# Side-chain chemistry at the interface of a nanobody and a DUF1653 protein

A surface that mixes greasy and charged groups poses a double problem: a binder must cover the former without stranding the latter away from water. The site studied here, on a DUF1653 domain-containing protein from Adhaeribacter, was such a surface, with leucine and aromatic side chains among arginines, glutamates and asparagines across strands, helices and loops. All structures and effects on binding described here were a model's predictions, plausible but never measured.

Target sequence: MTLYNFNKGSHQERTILIGQHGTFLADRPGNQYRVCLYHMGEFYAEAYYQVKNNRLELVRGFKNQEFLEPYLDKIILPDIC

Starting nanobody: QVQLQESGGGLVQPGGSLRLSCAASGTLASIDLLGWYRQAPGKERELVASIDSDGGTLYAESVEGRFTISRDNVKNTLYLQMNSLKPEDTAMYYCRDILSGSWGQGTQVTVSS

In silico complex, binder last:
């Protein structure tokens, strides 16, 4: 699974792929979202859940490790993805 | 802090097209995740489309194939091209720097016959 092919997918397709291939690493708060981070092998994925209704609104993939920095000190309970 | 201002909304007939613009007061290229949201009367604000710094895009299922998000880092502007508009697309449209949480003030799009 490559980042390119993941980011070509629809919201539904990306959501399914996280369930099939993703390993949960961490979560963080993010501006009215709860953001869950997954390891996808050669890349990472973030799933953005709206805090107020727990709806999964956005899934994105990335390779840039700078985006991992918010997770170094954070553990969000109780709704771990 | 980046300030965002939407424009380009208006009244359009079903099947018509509009292009929304979102001007940024700072450097748009430094914003890693941008999005367009909309809020119809009596409903919650929802994500319509997002674009990351690498050009990766995501669309809500309801707009897939009809809307196109793009960014012009030279002009510091985020765009939403809306084609094949339906009455269901009637809403206030907002641009957002998703990672910082900053919102624009919104531009109204009304689709009616």
């Amino acid at each position: 699974m490559t980042l390119y092919n993941f980011n070509k997918g629809s919201h539904q397709e990306r959501t399914i792929l996280i369930g099939q291939h993703g390993t949960f690493l961490a979560d963080r708060p993010g501006n009215q979202y709860r953001v869950c981070l997954y390891h996808m092998g050669e890349f990472y994925a973030e799933a953005y859940y709206q805090v107020k209704n727990n709806r999964l609104e956005l899934v994105r993939g990335f390779k840039n490790q700078e985006f991992l920095e918010p997770y170094l000190d954070k553990i969000i309970l109780p709704d771990i993805c | 802090q980046v300030q965002l201002q939407e424009s380009g909304g208006g009244l359009v007939q079903p099947g018509g097209s509009l292009r929304l613009s979102c001007a940024a007061s700072g450097t748009l290229a430094s914003i890693d995740l941008l999005g367009w949201y909309r809020q119809a009367p009596g409903k919650e604000r929802e994500l319509v489309a997002s674009i990351d710094s690498d050009g990766g895009t995501l669309y809500a299922e309801s707009v897939e194939g009809r809307f196109t998000i793009s960014r012009d880092n030279v002009k510091n502007t985020l765009y939403l091209q809306m084609n094949s508009l339906k009455p269901e697309d009637t809403a206030m449209y907002y641009c957002r720097d998703i990672l910082s949480g900053s919102w624009g003030q919104g531009t109204q799009v009304t689709v009616s016959s």

Residues are numbered sequentially along each chain, not by an antibody scheme. Mutations were made only in the binder, and each mutant was built from and compared with the template, the best design up to that point.

## 1. D32→N and L58→N

With D32→N in CDR1 and L58→N in CDR2, the mutant outperformed the starting design in silico. Position 32 lost its charge but still lay against target F67. L58 had rested on target H11, R14 and L58; asparagine kept the leucine contact and hydrogen-bonded to the backbone of target E57. Either mutation could have supplied the gain, and both entered the template.

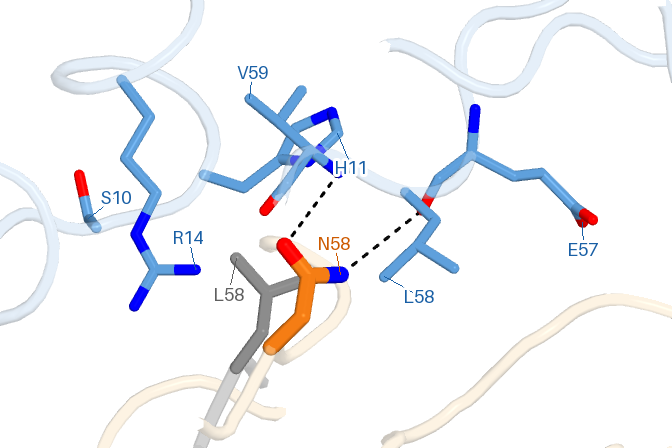
L58→N beside target H11, R14, E57 and L58, with the old side chain gray, the new one orange and target residues blue. Throughout, dashed lines are the polar contacts of just the one model drawn; only those that persist from model to model count as bonds in the text.

## 2. D54→E and S100→R

D54→E in CDR2 and S100→R in CDR3 left the predicted likelihood of binding about the same. Aspartate had only grazed target F67, whereas the longer glutamate reached F62, N64 and F67 and hydrogen-bonded to the N64 backbone. Position 100 remained at the fringe of target N31. The added contacts brought no net benefit, and the template stood.

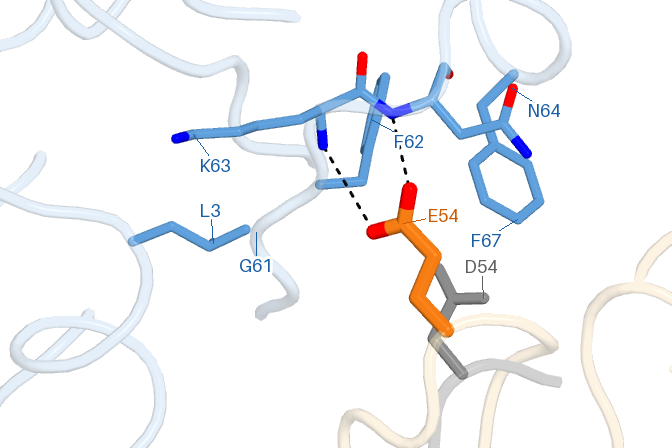
D54→E near target F62, N64 and F67.

## 3. N58→R

N58→R made the binder far less likely to bind, by the model, and was discarded. Asparagine had bonded to the backbone of target E57 and touched L58, but with arginine no reliable complex emerged. A long, positive side chain was plausibly ill suited to a patch that already held target R14.

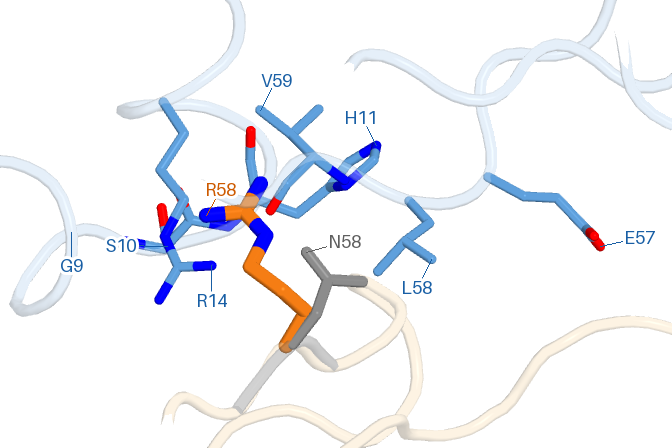
N58→R laid onto the template's pose, near target R14, E57 and L58.

## 4. S50→V

The CDR2 mutation S50→V underperformed severely in silico and was dropped. Serine had made only glancing contact with target L58, yet the valine mutant could not be placed with confidence. So faint a contact did not explain the loss, although branching close to the backbone may have disturbed the binder locally.

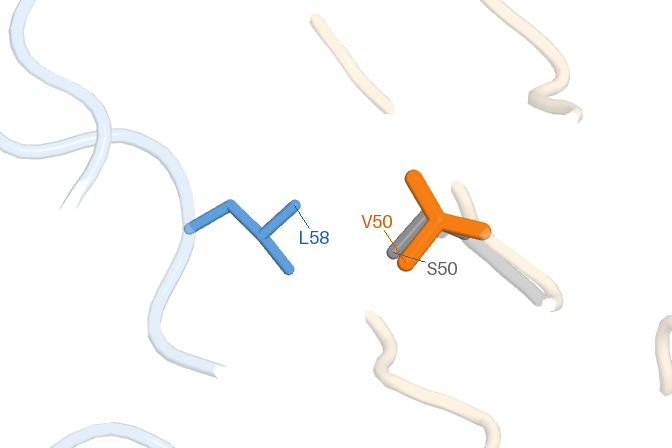
S50→V beside target L58.

## 5. L33→Y and S100→T

Combining L33→Y in CDR1 with S100→T made binding much less likely, by the model, which found no dependable pose. L33 had nestled against target Y48, L58 and R60, while S100 merely brushed N31. Crowding by the larger tyrosine was the likelier cause, though it was not tested alone. Neither mutation was kept.

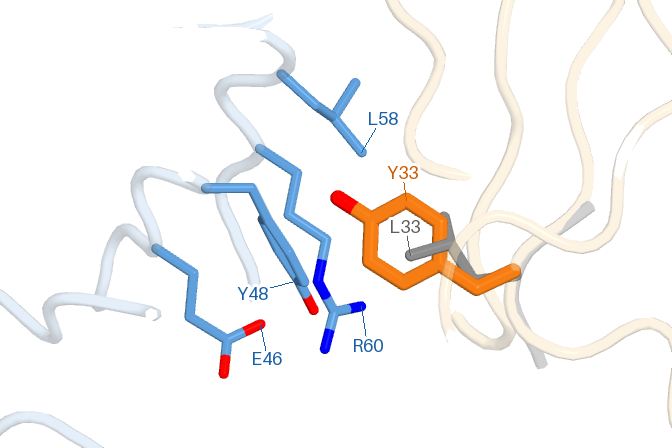
L33→Y among target E46, Y48, L58 and R60.

## 6. Y59→R

Y59→R in CDR2 performed on a par with the template in silico and was not adopted. Both side chains only skimmed target H11, which suggested that this position lay far enough out to accept a positive charge.

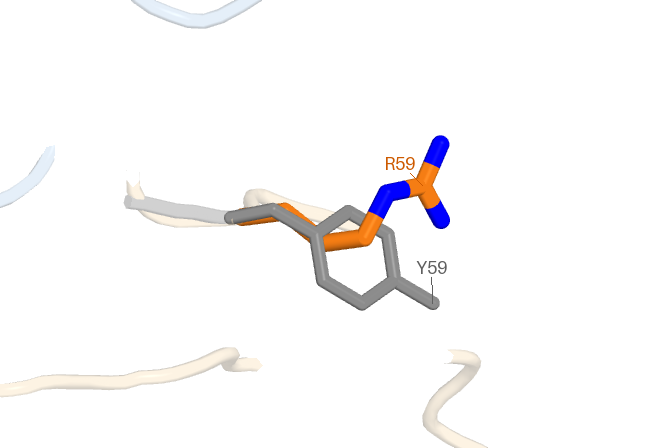
Y59→R, with no target residue close enough to be drawn.

## 7. S50→Y and R96→S

The mutant carrying S50→Y and, in CDR3, R96→S underperformed in silico and was set aside. Tyrosine reached much further than serine, lying against target L58 and hydrogen-bonding to R14 and the V59 backbone. However, the bond from R96 to the backbone of target N31 vanished, binder L33 left target Y48, and binder N58 shifted from target L58 toward G9 and H11. These losses may have outweighed the new bonds. Since tyrosine allowed a complex where valine had not, size alone did not govern position 50.

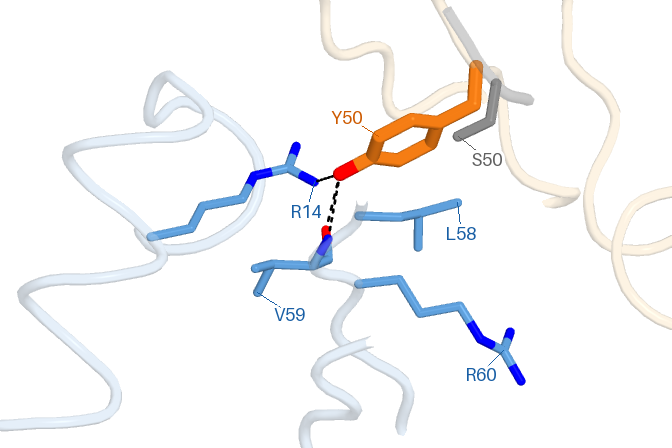
S50→Y beside target R14, L58 and V59.

## 8. L33→E and L99→H

L33→E with the CDR3 mutation L99→H fell far below the template in silico, yielded no trustworthy complex and was rejected. Glutamate put a charge where leucine had covered target Y48, L58 and R60, perhaps at a cost in lost hydration that the arginine could not repay. L99 had bonded to target N31 through its backbone, which histidine could in principle also do. Suspicion therefore fell mainly, though not conclusively, on position 33.

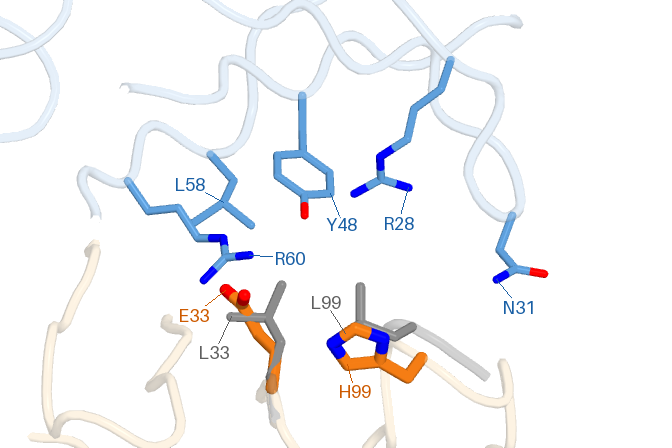
L33→E and L99→H laid onto the template's pose, near target N31, Y48, L58 and R60.

## 9. D54→E and G101→D

D54→E together with G101→D in CDR3 was more likely to bind, by the model, and became the template. Glutamate again extended to target F62, F67 and the N64 backbone. G101 had scarcely met target N31, whereas aspartate lay against it and hydrogen-bonded to Q32. Because E54 had brought no gain in mutant 2, D101 or the combination probably mattered.

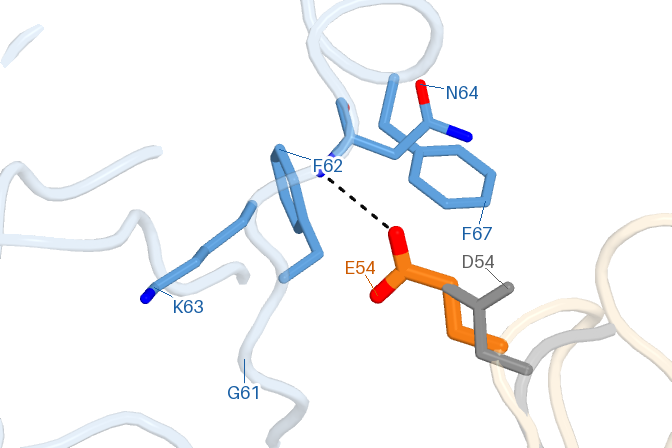
D54→E near target F62, N64 and F67.

## 10. N58→L and Y59→M

N58→L and Y59→M together underperformed sharply in silico, left the pose uncertain and were not retained. Leucine could not reproduce the asparagine's hydrogen bonds to the backbone of target E57 and V59, while Y59 had hardly touched H11. Yet leucine had been compatible with the starting complex, so the methionine or the altered background may have contributed.

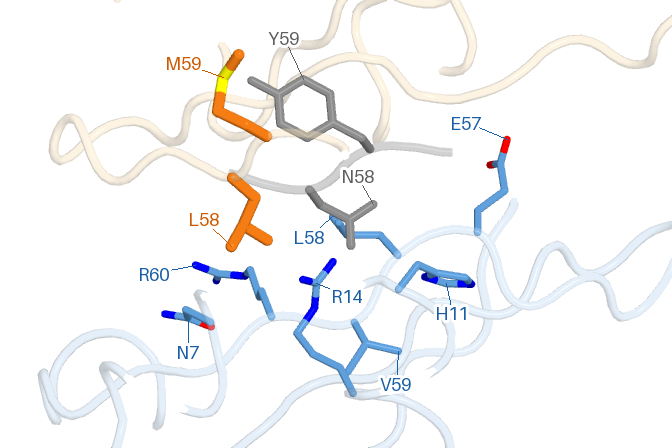
N58→L and Y59→M near target H11, R14, E57, L58 and V59.

## 11. E54→D and D101→N

By the model, E54→D with D101→N was less likely to bind, so the template was unchanged. The shorter aspartate gave up the close contacts with target F62 and F67 and the bond to the N64 backbone. Asparagine stayed against target N31 but no longer bonded to Q32. The salt bridge from binder D52 to target R60 also disappeared, as did bonds from binder R96 and L99 to target N31, suggesting that both loops had loosened.

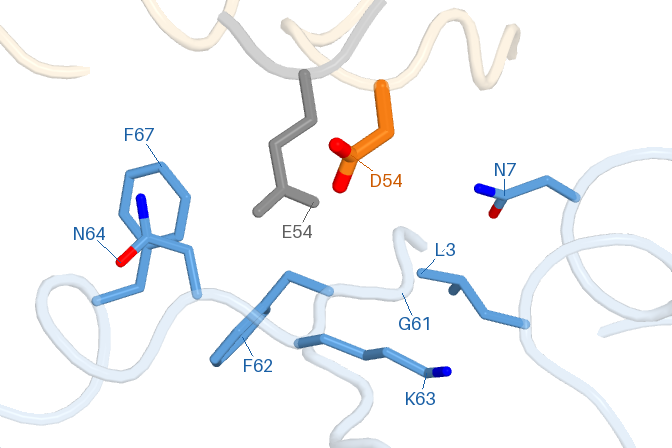
E54→D near target F62, N64 and F67.

## 12. D52→W and N58→V

The CDR2 pair D52→W and N58→V was far less likely to bind, by the model, and was abandoned. Tryptophan removed the charge that had paired with target R60, and valine could not replace the side-chain bonds to the backbone of target E57 and V59. No credible complex was predicted, and either loss might have sufficed.

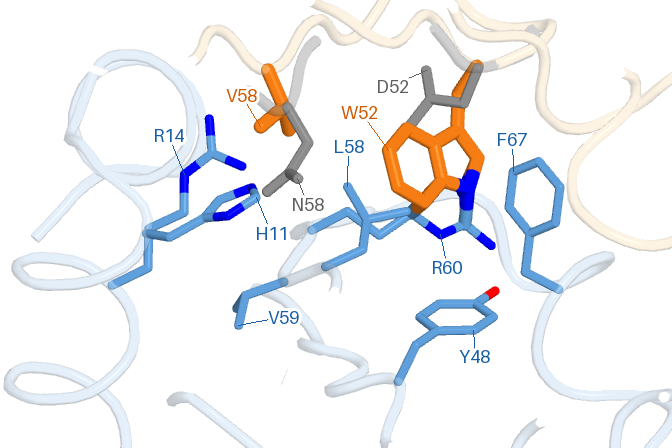
D52→W and N58→V near target L58, V59, R60 and F67.

## 13. I31→V

I31→V in CDR1 outperformed the template by a wide margin in silico and was carried forward. Isoleucine had made no stable contact, but valine, one carbon smaller, sat against target E66 and F67. Binder D52 now met F67 as binder N32 left it, and binder E54 bonded to the side chain of target N64 instead of its backbone. This single mutation apparently let the loops settle differently around the helix bearing F67.

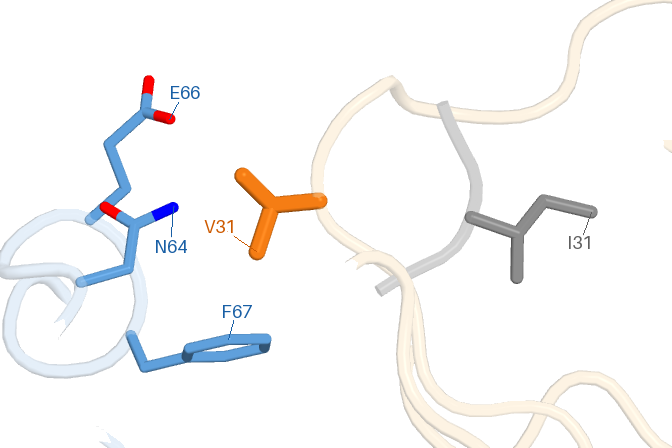
I31→V near target N64, E66 and F67, with the previous binder laid onto the new pose.

## 14. N58→F and L99→F

Introducing N58→F and L99→F raised the modelled likelihood of binding, and both joined the template. F58 exchanged a hydrogen bond to the backbone of target V59 for broad contact with H11, R14, E57, L58 and V59. F99 preserved the backbone bond to target N31 and added contact with F67. Binder E61 and E64 lost contact with target H11 and S10, respectively. The two rings presumably buried more surface, but their contributions could not be separated.

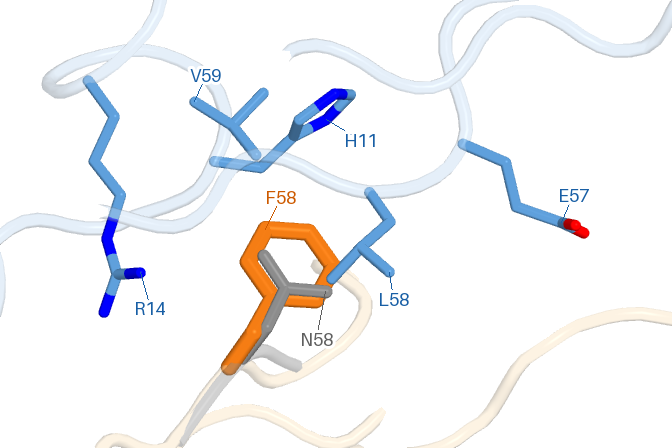
N58→F among target H11, R14, E57, L58 and V59.

## 15. T57→G and F99→Y

T57→G in CDR2, paired with F99→Y, underperformed heavily in silico and was not kept. The backbone bond from T57 to target R14 was lost, perhaps because glycine made the loop more flexible. Tyrosine still met target F67, but neither it nor binder R96 retained a bond to target N31. Anchors had thus given way in two loops at once.

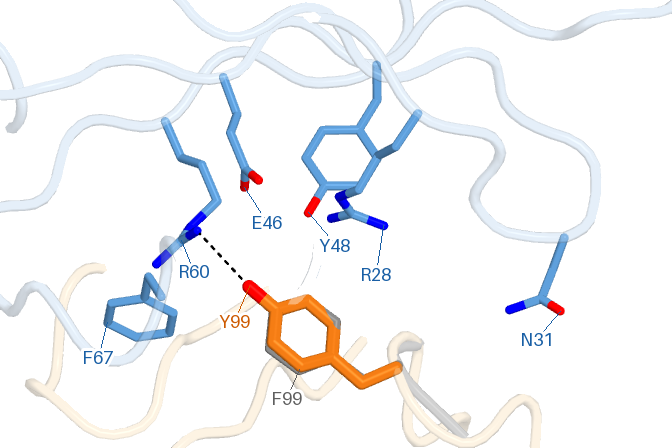
F99→Y near target N31, Y48, R60 and F67.

## 16. E54→Q and F58→Y

With E54→Q and F58→Y, the model judged binding far less likely, and the template stayed. Glutamine remained against target N64 and F67 but lost the hydrogen bond to N64. Tyrosine kept target H11 and L58 while withdrawing from R14, E57 and V59. A poorly accommodated hydroxyl, the missing charge or both could have been responsible.

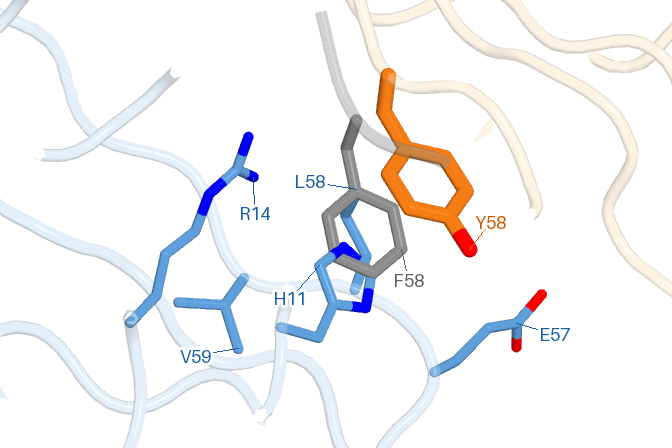
F58→Y among target H11, R14, E57, L58 and V59.

## 17. S100→D

S100→D made no appreciable difference in silico and was not taken up. Like serine, aspartate only brushed target N31, consistent with a side chain facing mostly into solvent.

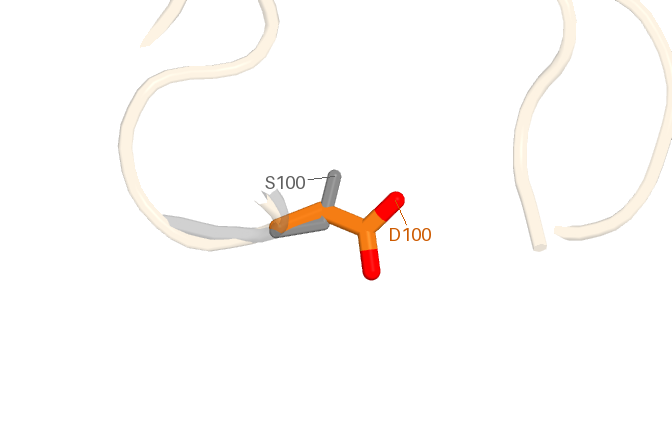
S100→D, with no target residue close enough to be drawn.

## What the predictions favored

The best design was mutant 14, which carried I31→V, D32→N, D54→E, L58→F, L99→F and G101→D. It far outperformed the start in silico, and its interface was predicted with confidence.

Final nanobody: QVQLQESGGGLVQPGGSLRLSCAASGTLASVNLLGWYRQAPGKERELVASIDSEGGTFYAESVEGRFTISRDNVKNTLYLQMNSLKPEDTAMYYCRDIFSDSWGQGTQVTVSS

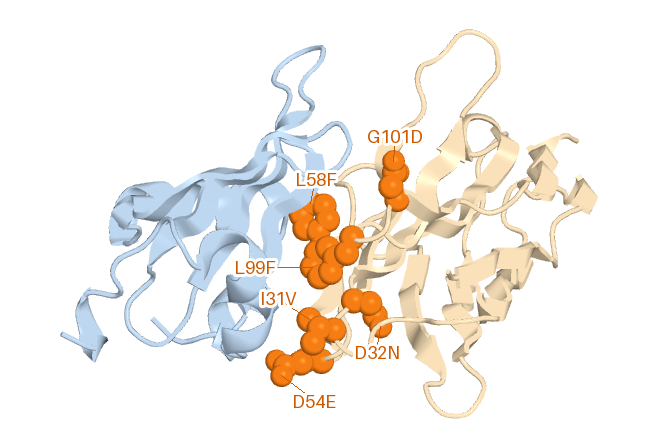
The final complex, with the target pale blue, the binder pale orange and side chains that differ from the start as orange spheres.

The predictions favored nonpolar side chains of well-matched size at the binder's main contacts: valine at 31 against target E66 and F67, leucine at 33 against Y48 and R60, phenylalanine at 58 across H11, R14 and the L58 strand, and phenylalanine at 99 against F67. Only the valine's benefit was shown in isolation.

Polar anchors surrounded these contacts. The model favored acidic side chains at 52 for target R60, at 54, with glutamate's reach, for N64, and at 101 beside N31. Binder R96 bonded to target N31 and Q32, while the backbones of binder I98 and F99 held N31 and that of T57 held R14. In the framework, which was never varied, Y37, E44 and L47 engaged target Y33, K52 and the E57–L58 segment, respectively.

Positions 59 and 100 accepted some charged substitutions without gain. The clearest predicted liabilities were arginine at 58 and valine at 50. On the weaker evidence of paired mutations, the predictions also argued against tyrosine or glutamate at 33, tyrosine in place of either phenylalanine, and replacing D52, E54, T57 or R96.